# Antibody variants against a RelE/ParE family toxin

The target is a type II toxin-antitoxin system RelE/ParE family toxin from Planctomycetota, or possibly one domain of it.

Target sequence: MSLPVVLGPRAQADLRDAFTWYEQQQAGLGRRCLADIGVTFRHIGLFPQGYQQVEGDVRAAPTHRFPYRVYYRLLANEVYVLGVLPDRTDPRHHQRRLARD

Starting antibody Fv, numbered sequentially along its heavy and light chains: VH: DVQLQESGPSLVKPSQTLSLTCSVTGDSIGNFIWSWIRKFPGNRLEYMGYVFGEEAMNYNPSLKSRISITRDTSKNQYYLDLNSVTTEDTATYYCANNDLDYWGQGTLVTVSA VL: DIVLTQSPATLSVTPGNSVSLSCRASQSVDNYLHWYQQKSHESPRLLIKAVSERLSGIPSRFSGSGSGTDFTLSINSVETEDFGMYFCQQSNGAHYTFGGGTKLEIK

Predicted starting complex, target first:
Amino acid sequence: MSLPVVLGPRAQADLRDAFTWYEQQQAGLGRRCLADIGVTFRHIGLFPQGYQQVEGDVRAAPTHRFPYRVYYRLLANEVYVLGVLPDRTDPRHHQRRLARD
Amino acid sequence: DVQLQESGPSLVKPSQTLSLTCSVTGDSIGNFIWSWIRKFPGNRLEYMGYVFGEEAMNYNPSLKSRISITRDTSKNQYYLDLNSVTTEDTATYYCANNDLDYWGQGTLVTVSA
Amino acid sequence: DIVLTQSPATLSVTPGNSVSLSCRASQSVDNYLHWYQQKSHESPRLLIKAVSERLSGIPSRFSGSGSGTDFTLSINSVETEDFGMYFCQQSNGAHYTFGGGTKLEIK
């Protein structure tokens, strides 16, 4: 039984940013990037405890084909996605975005 | 540019399921966030929820046990199902994109015996 | 839920005068506060996002300000096409909520 995956408002914005950036590089890449992120959401829903805690109760799951990490918190009845950030981003930038939650 | 159009019944009986369709033109719905919002008599707006593909969603907690938002990429449509409706669900229903800057025209659904 | 309280509920104004509409949040929404206009028989129209970012095509007489919990939409020199409902909406909480609206009407 998979848990529902709930996207917070920053995660929603991150998906738009990822789509826009890759679509500017080549038509169709944005959609493939979001599809890859979607596969990671599905895996998190199936195995919410299967990914490493990276700070407090926040876990991070890497995407497969694109260089992103999905940051999430496991709640009682759902996975709450805090952000979807590129691996190349400055660690201080990731910490700043995640701290708001 | 992106255009959205709601369709579905204008009258639903209490205890039935309200089912609406949003048809999207000008872009593919596949890997994007698409929302449903409703406006009650008396001008109160309520964000109902959204879908991102079939992998993720966010539903208003007050509707969580009754609501489902789904999609069909081959038809470029996404859907709202609201179960066990009452007269309190009478509203104008809108579909919209993730930034809420493109909205459909809205469709009035009346729940009445 | 984050409750957005808009005031006044109704604001009557003579065209050419300036007005300010208030939106107060029950807890901080940072800068994730947006303003919509809805005229009779039309869909809501996004005017300003992220407190102060006016969308393309929105007249410069509309401006937004505020932070945290207190936000204002200002309309300088109101025109007849500006009458209608105005809503604030937040996107900082677990799910989006709208304010109760302010009706801007001709005096």

All structures and effects on binding described here are computed, so they are presumably reasonable guesses rather than measurements.

## CDR-H2 and the light-chain loops

The first variant combines heavy F52→L in CDR-H2 with light Y32→M in CDR-L1. Neither original residue has assignable contacts, because the starting design cannot be placed reliably on the target. Exchanging these rings for aliphatic side chains is predicted to weaken binding. The placement remains uncertain and offers no explanation, and the starting sequence stays as the working design.

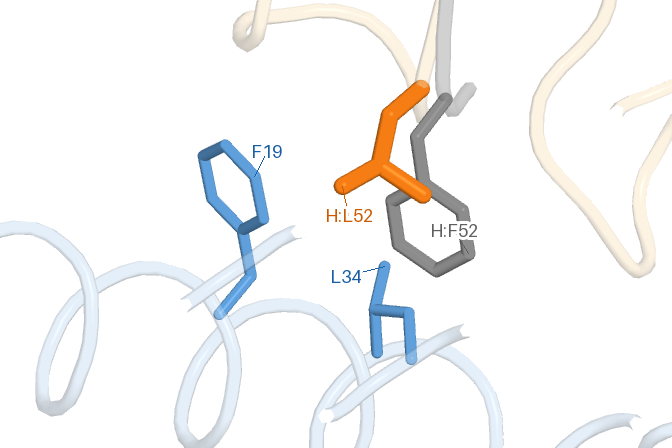
Heavy F52→L near target F19 and L34, with the old binder laid onto the new pose, the old side chain gray, the new one orange and target residues blue. The close-ups each come from a single predicted structure, whose polar contacts are dashed; the text goes by what most predictions agree on, which may be fewer bonds.

Heavy G53→T in CDR-H2 and light N92→D in CDR-L3 come next, again at positions without defined contacts. The pair is predicted to be beneficial and enters the working design. Light D92 forms salt bridges with target R10 and R100, while heavy T53 finds no lasting partner. A carboxylate plausibly suits these helical arginines, although the threonine could also help by restricting its loop.

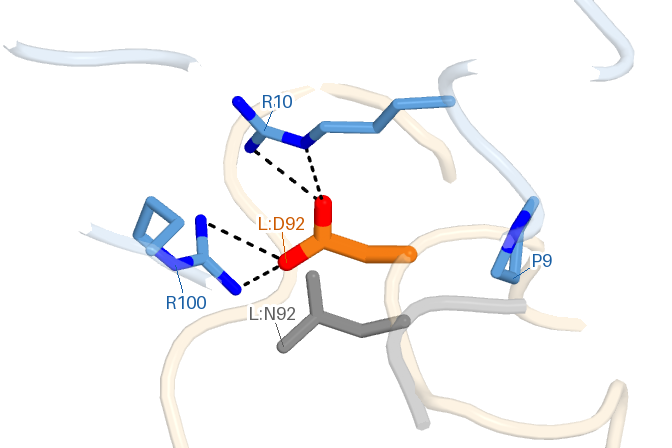
Light N92→D with target P9, R10 and R100.

Heavy M57→F alters a CDR-H2 residue whose backbone hydrogen-bonds to that of target V5, and heavy L100→F alters a CDR-H3 residue with no stable target contact. Together they are predicted to strengthen binding greatly, and both are carried forward. Heavy F57 keeps the backbone bond and rests against target P4, heavy F100 stays off the target, and heavy F52 loses contact with target L7. Ring packing against proline may help, but an indirect effect of heavy F100 is also possible.

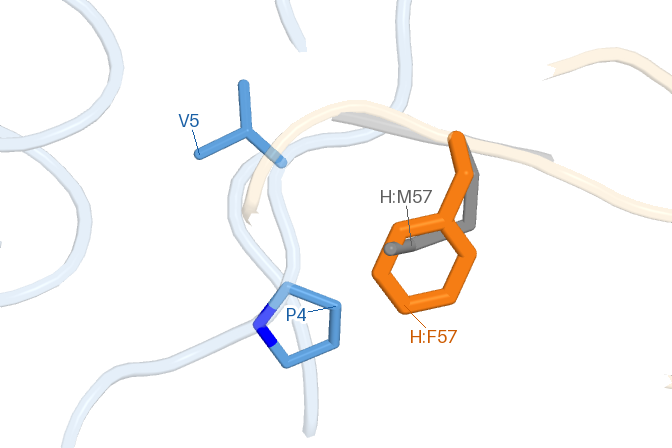
Heavy M57→F with target P4 and V5.

## The target's helices and adjoining strand

In CDR-H1, heavy S28→A, N31→K and F32→L are made together. The serine's backbone hydrogen-bonds to target R31, the asparagine lies against target L34 and A35, and the phenylalanine meets target F19, R31 and L34. The variant is predicted to be strongly deleterious and is discarded. It has no dependable pose, so the cause is unclear, though a lysine near target R31 could be repelled.

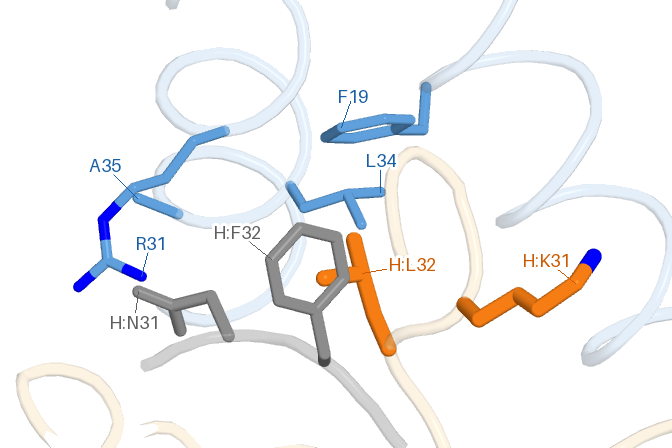
Heavy F32→L and N31→K with target F19, R31, L34 and A35.

Light G93→N and A94→P change neighboring CDR-L3 residues that only graze target P9. Binding is predicted to weaken sharply, and the working design stands. Light P94 packs against target V6 and Y80, whereas light N93 makes no persistent contact. Farther away, heavy D27 and S28 release target R31, heavy N31 moves from target L34 to F19, and heavy F52 gains target L7 and L34. Proline may constrain the loop unfavorably, but the contacts do not establish this.

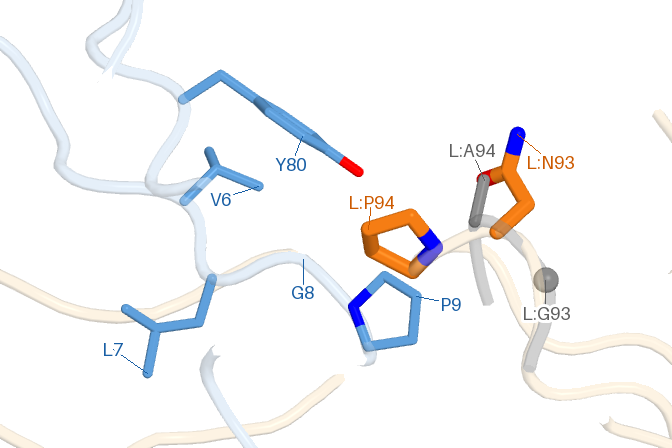
Light A94→P and G93→N with target V6, L7, G8, P9 and Y80.

Heavy D27→W replaces a salt-bridge partner of target R31, while heavy F52→Y adds a hydroxyl to a ring lying against target L15, G38 and F41. The prediction is a large loss of binding, so neither is kept. Heavy W27 contacts target F19, and heavy Y52 packs against target L7, L15 and F41 and hydrogen-bonds to the backbone of target L34. That bond may not repay the cost of burying a hydroxyl in nonpolar surroundings, although the tryptophan could also be responsible.

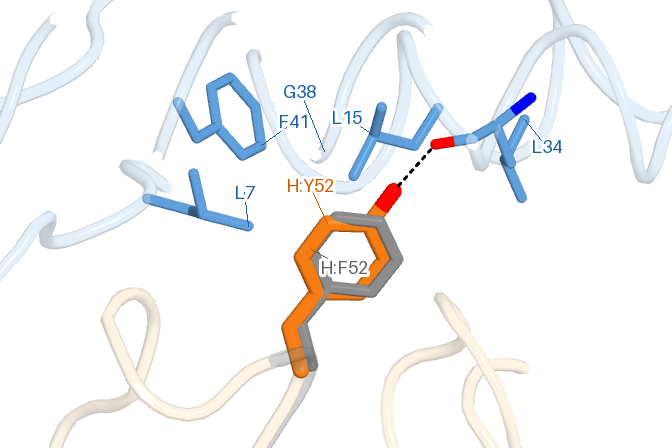
Heavy F52→Y with target L7, L15, L34, G38 and F41.

Another variant carries heavy Y50→I and N58→R in CDR-H2 and heavy N98→S in CDR-H3. The tyrosine hydrogen-bonds to the backbone of target L7 and packs against target L7 and Q12; heavy N58 lies on target V6, and heavy N98 hydrogen-bonds to target Q12. This combination is predicted to be highly deleterious and is dropped. Heavy R58 takes over the bond to target L7 and reaches target G8 and P9, but heavy I50 only brushes the tyrosine's partners, and heavy S98 skims target R16. With heavy I33 also leaving target Q12, poorer enclosure of that glutamine is a likely cost.

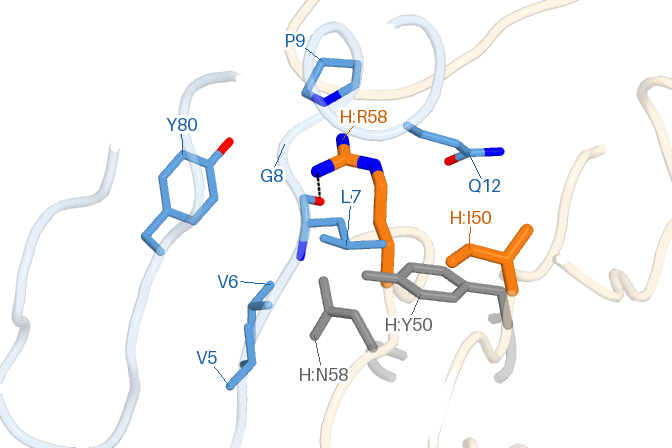
Heavy N58→R and Y50→I with target V5 through P9, Q12 and Y80.

Heavy I33→Y enlarges a CDR-H1 side chain nestled against target Q12 and L15, and light D92→S removes the charge paired with target R10 and R100. These edits are predicted to weaken binding substantially and are not retained. Heavy Y33 makes only glancing contact with target Q12 and R16, as light S92 does with target P9. Light Y96 gains a hydrogen bond to target R16, but heavy D99 stops packing against it. An oversized ring, the missing charge or both could account for the loss.

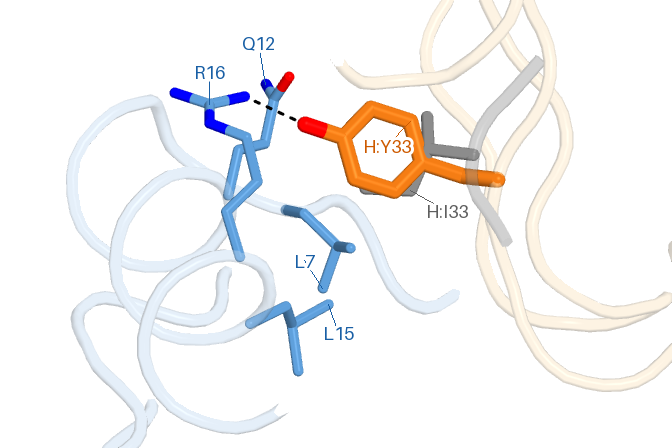
Heavy I33→Y with target L7, Q12, L15 and R16.

Heavy F32→G deletes the ring that meets target F19, R31 and L34. It is accompanied by light G93→N, at the edge of target P9, and light Y96→K, which replaces a hydrogen-bond partner of target Q12. The variant is predicted to strengthen binding and becomes the working design. Heavy G32 scarcely reaches target L34, light N93 still grazes target P9, and light K96 preserves the bond to target Q12. Heavy N31 shifts from target L34 to F19, heavy F52 gains target L7 and L34, and heavy D27 and S28 release target R31.

Removing the ring may let heavy F52 settle against the helices. However, the same shifts accompany the unfavorable light G93→N and A94→P variant, so they cannot alone explain the gain. Since asparagine is acceptable here, proline becomes the likelier liability in that earlier pair.

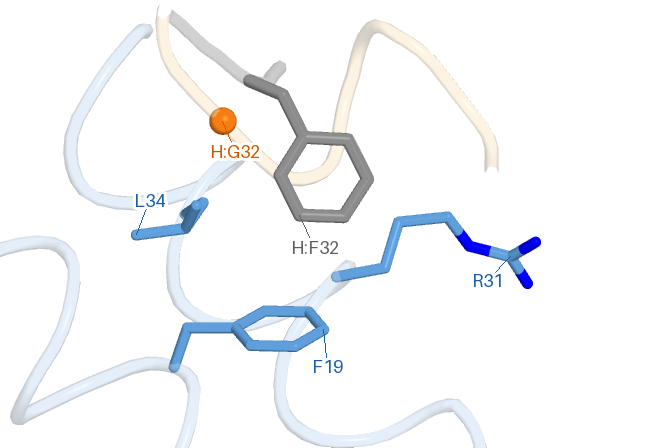
Heavy F32→G with target F19, R31 and L34.

## CDR-H1 and CDR-H2 against the nonpolar surface

Heavy N31→M changes the residue now resting on target F19, and heavy F57→V changes one whose backbone pairs with target V5. A marked weakening of binding is predicted, and both edits are set aside. Heavy M31 contacts target F19 and R31, but heavy V57 loses the backbone bond and only skims target V5 and V6. Light Y32 and D92 also lose their packing and salt bridge, respectively, with target R10. Disrupted pairing with the strand may shift the whole Fv.

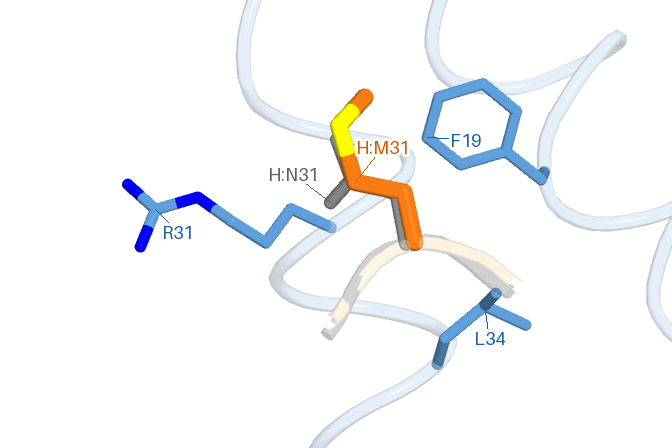
Heavy N31→M with target F19, R31 and L34.

Heavy N31→M, at the contact with target F19, is next paired with heavy N58→M, at the contact with target V6. This too is predicted to be strongly deleterious and is not adopted. Heavy M58 keeps target V6, while heavy M31 moves to target R31 and L34. Heavy F52 loses target L34, and heavy D99 no longer packs against target R16. The methionine at heavy 31, common to both variants, may crowd the helical surface, but it is never tested alone.

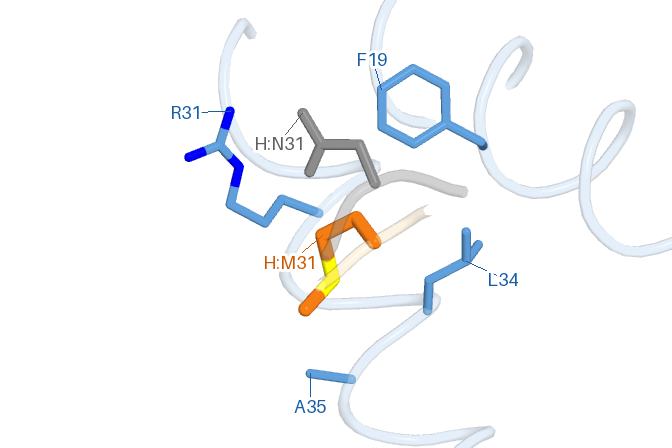
Heavy N31→M with target F19, R31, L34 and A35.

Heavy F52→L shrinks the side chain spanning target L7, L15, L34 and F41, while light K96→R changes the group that hydrogen-bonds to target Q12. The pair is predicted to weaken binding severely, leaving the working design unchanged. Light R96 maintains the hydrogen bond, but heavy L52 retains only target F41, and heavy A56 loses target V5. Leucine probably cannot fill the space the ring occupies.

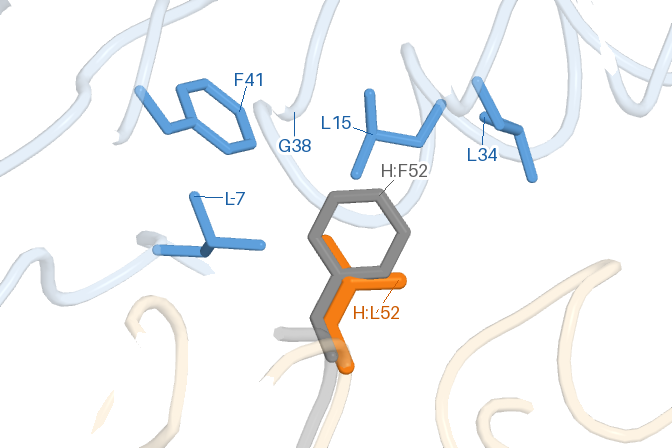
Heavy F52→L with target L7, L15, L34, G38 and F41.

## The charged rim and neighboring packing sites

Light D30→Q neutralizes a CDR-L1 residue salt-bridged to target R100, and light N93→E adds a charge at the fringe of target P9. The net effect on binding is predicted to be neutral, and the working design is retained. Light Q30 has no steady partner, and light E93 remains peripheral. The light Y32 packing and light D92 salt bridge with target R10 also disappear. These presumably exposed contacts may be individually dispensable, or the relocated negative charge may compensate.

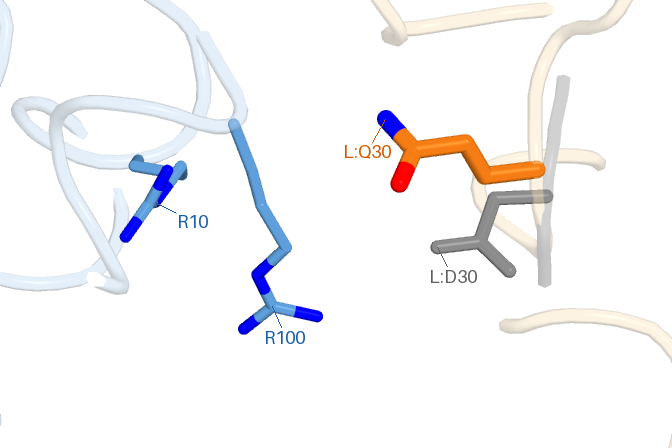
Light D30→Q with target R10 and R100.

Heavy E55→D shortens a CDR-H2 residue that packs against target R42 and pairs its backbone with target V5. Light A94→W enlarges one that lightly touches target V6, L7, P9 and Y80. Predicted binding is essentially unchanged, and neither edit is carried forward. Heavy D55 keeps target R42 but loses the backbone bond, and light W94 makes only loose contacts despite its size. Heavy A56 gains target L7, while light D30 loses its salt bridge to target R100. Small gains and losses may cancel.

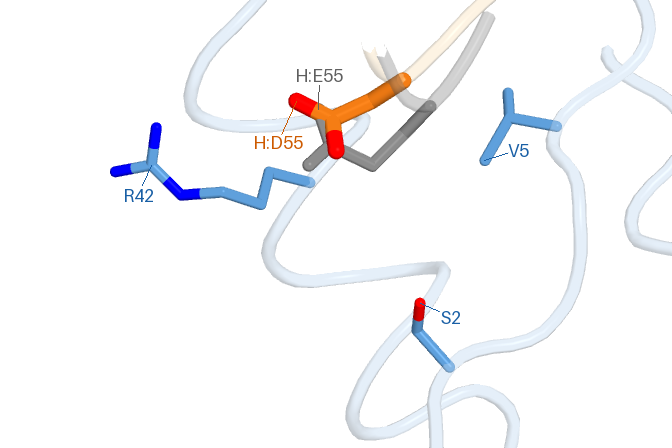
Heavy E55→D with target S2, V5 and R42.

Heavy N31→Y and light Y32→L replace residues packed against target F19 and R10, respectively. The edits are predicted to be deleterious and are left out. Heavy Y31 merely brushes target F19 and L34, and light L32 hardly reaches target R10. The larger heavy-chain residue seems to fit poorly, while leucine lacks the flat aromatic face that suits an arginine.

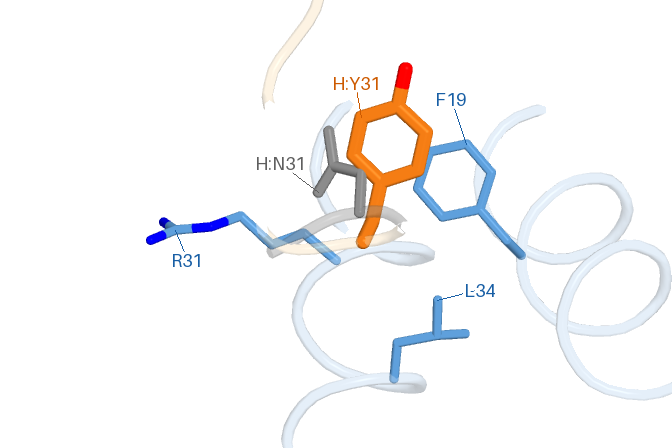
Heavy N31→Y with target F19, R31 and L34.

Heavy F52→Y, at the contact with target L7, L15, L34 and F41, is combined with heavy A56→G, which removes a methyl group lying against target V5 and F41. Binding is predicted to suffer greatly, and the variant is rejected. No reliable pose remains to explain why, although a buried hydroxyl and a more flexible, less well packed loop are both plausible costs.

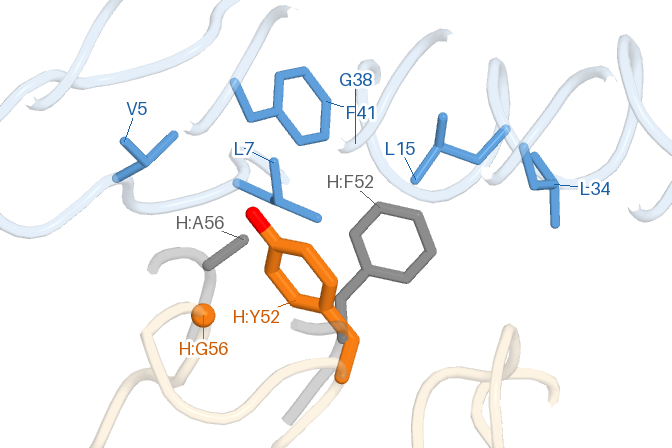
Heavy F52→Y and A56→G with target V5, L7, L15, L34, G38 and F41.

## What the target wants from a binder

The best design carries heavy F32→G, G53→T, M57→F and L100→F with light N92→D, G93→N and Y96→K. It is predicted to bind far more strongly than the start, through a confidently modelled interface.

Its sequence is: VH: DVQLQESGPSLVKPSQTLSLTCSVTGDSIGNGIWSWIRKFPGNRLEYMGYVFTEEAFNYNPSLKSRISITRDTSKNQYYLDLNSVTTEDTATYYCANNDFDYWGQGTLVTVSA VL: DIVLTQSPATLSVTPGNSVSLSCRASQSVDNYLHWYQQKSHESPRLLIKAVSERLSGIPSRFSGSGSGTDFTLSINSVETEDFGMYFCQQSDNAHKTFGGGTKLEIK

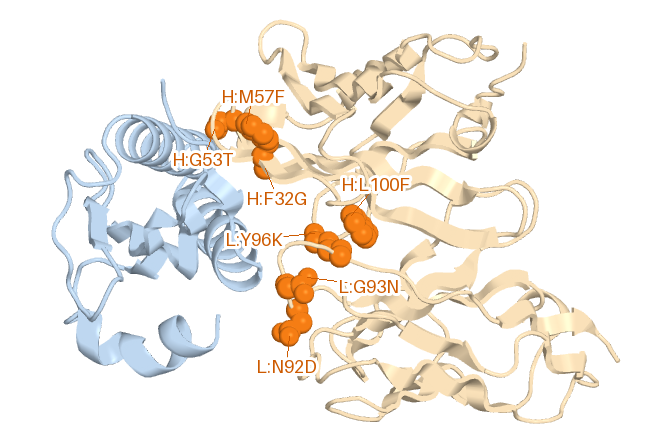
The whole final complex, with the target pale blue, the binder pale orange and side chains that differ from the start as orange spheres.

Because every variant combines edits, preferences at single positions remain inferences. The predictions favor a nonpolar core, with phenylalanine at heavy 52 against target L7, L15, L34 and F41, flanked by compact heavy I33 and A56. Along the target's strand, they favor backbone pairing of heavy E55 and F57 with target V5, tyrosine at heavy 50 bonding to target L7, and asparagine at heavy 58 against target V6.

Target Q12 is best met by hydrogen-bonding side chains, here heavy N98 and light K96. The target's arginines suit acidic partners, with heavy D99 at target R16, light D92 at target R10 and light D30 at target R100, although the light-chain salt bridges appear more negotiable. Light Y32 adds an aromatic face at target R10.

The predictions disfavor leucine or tyrosine at heavy 52, larger residues at heavy 31 or 33, valine at heavy 57 and proline at light 94. Near target F19 and L34, they favor a modest asparagine at heavy 31 and accept glycine at heavy 32, suggesting that close fit matters more than added bulk.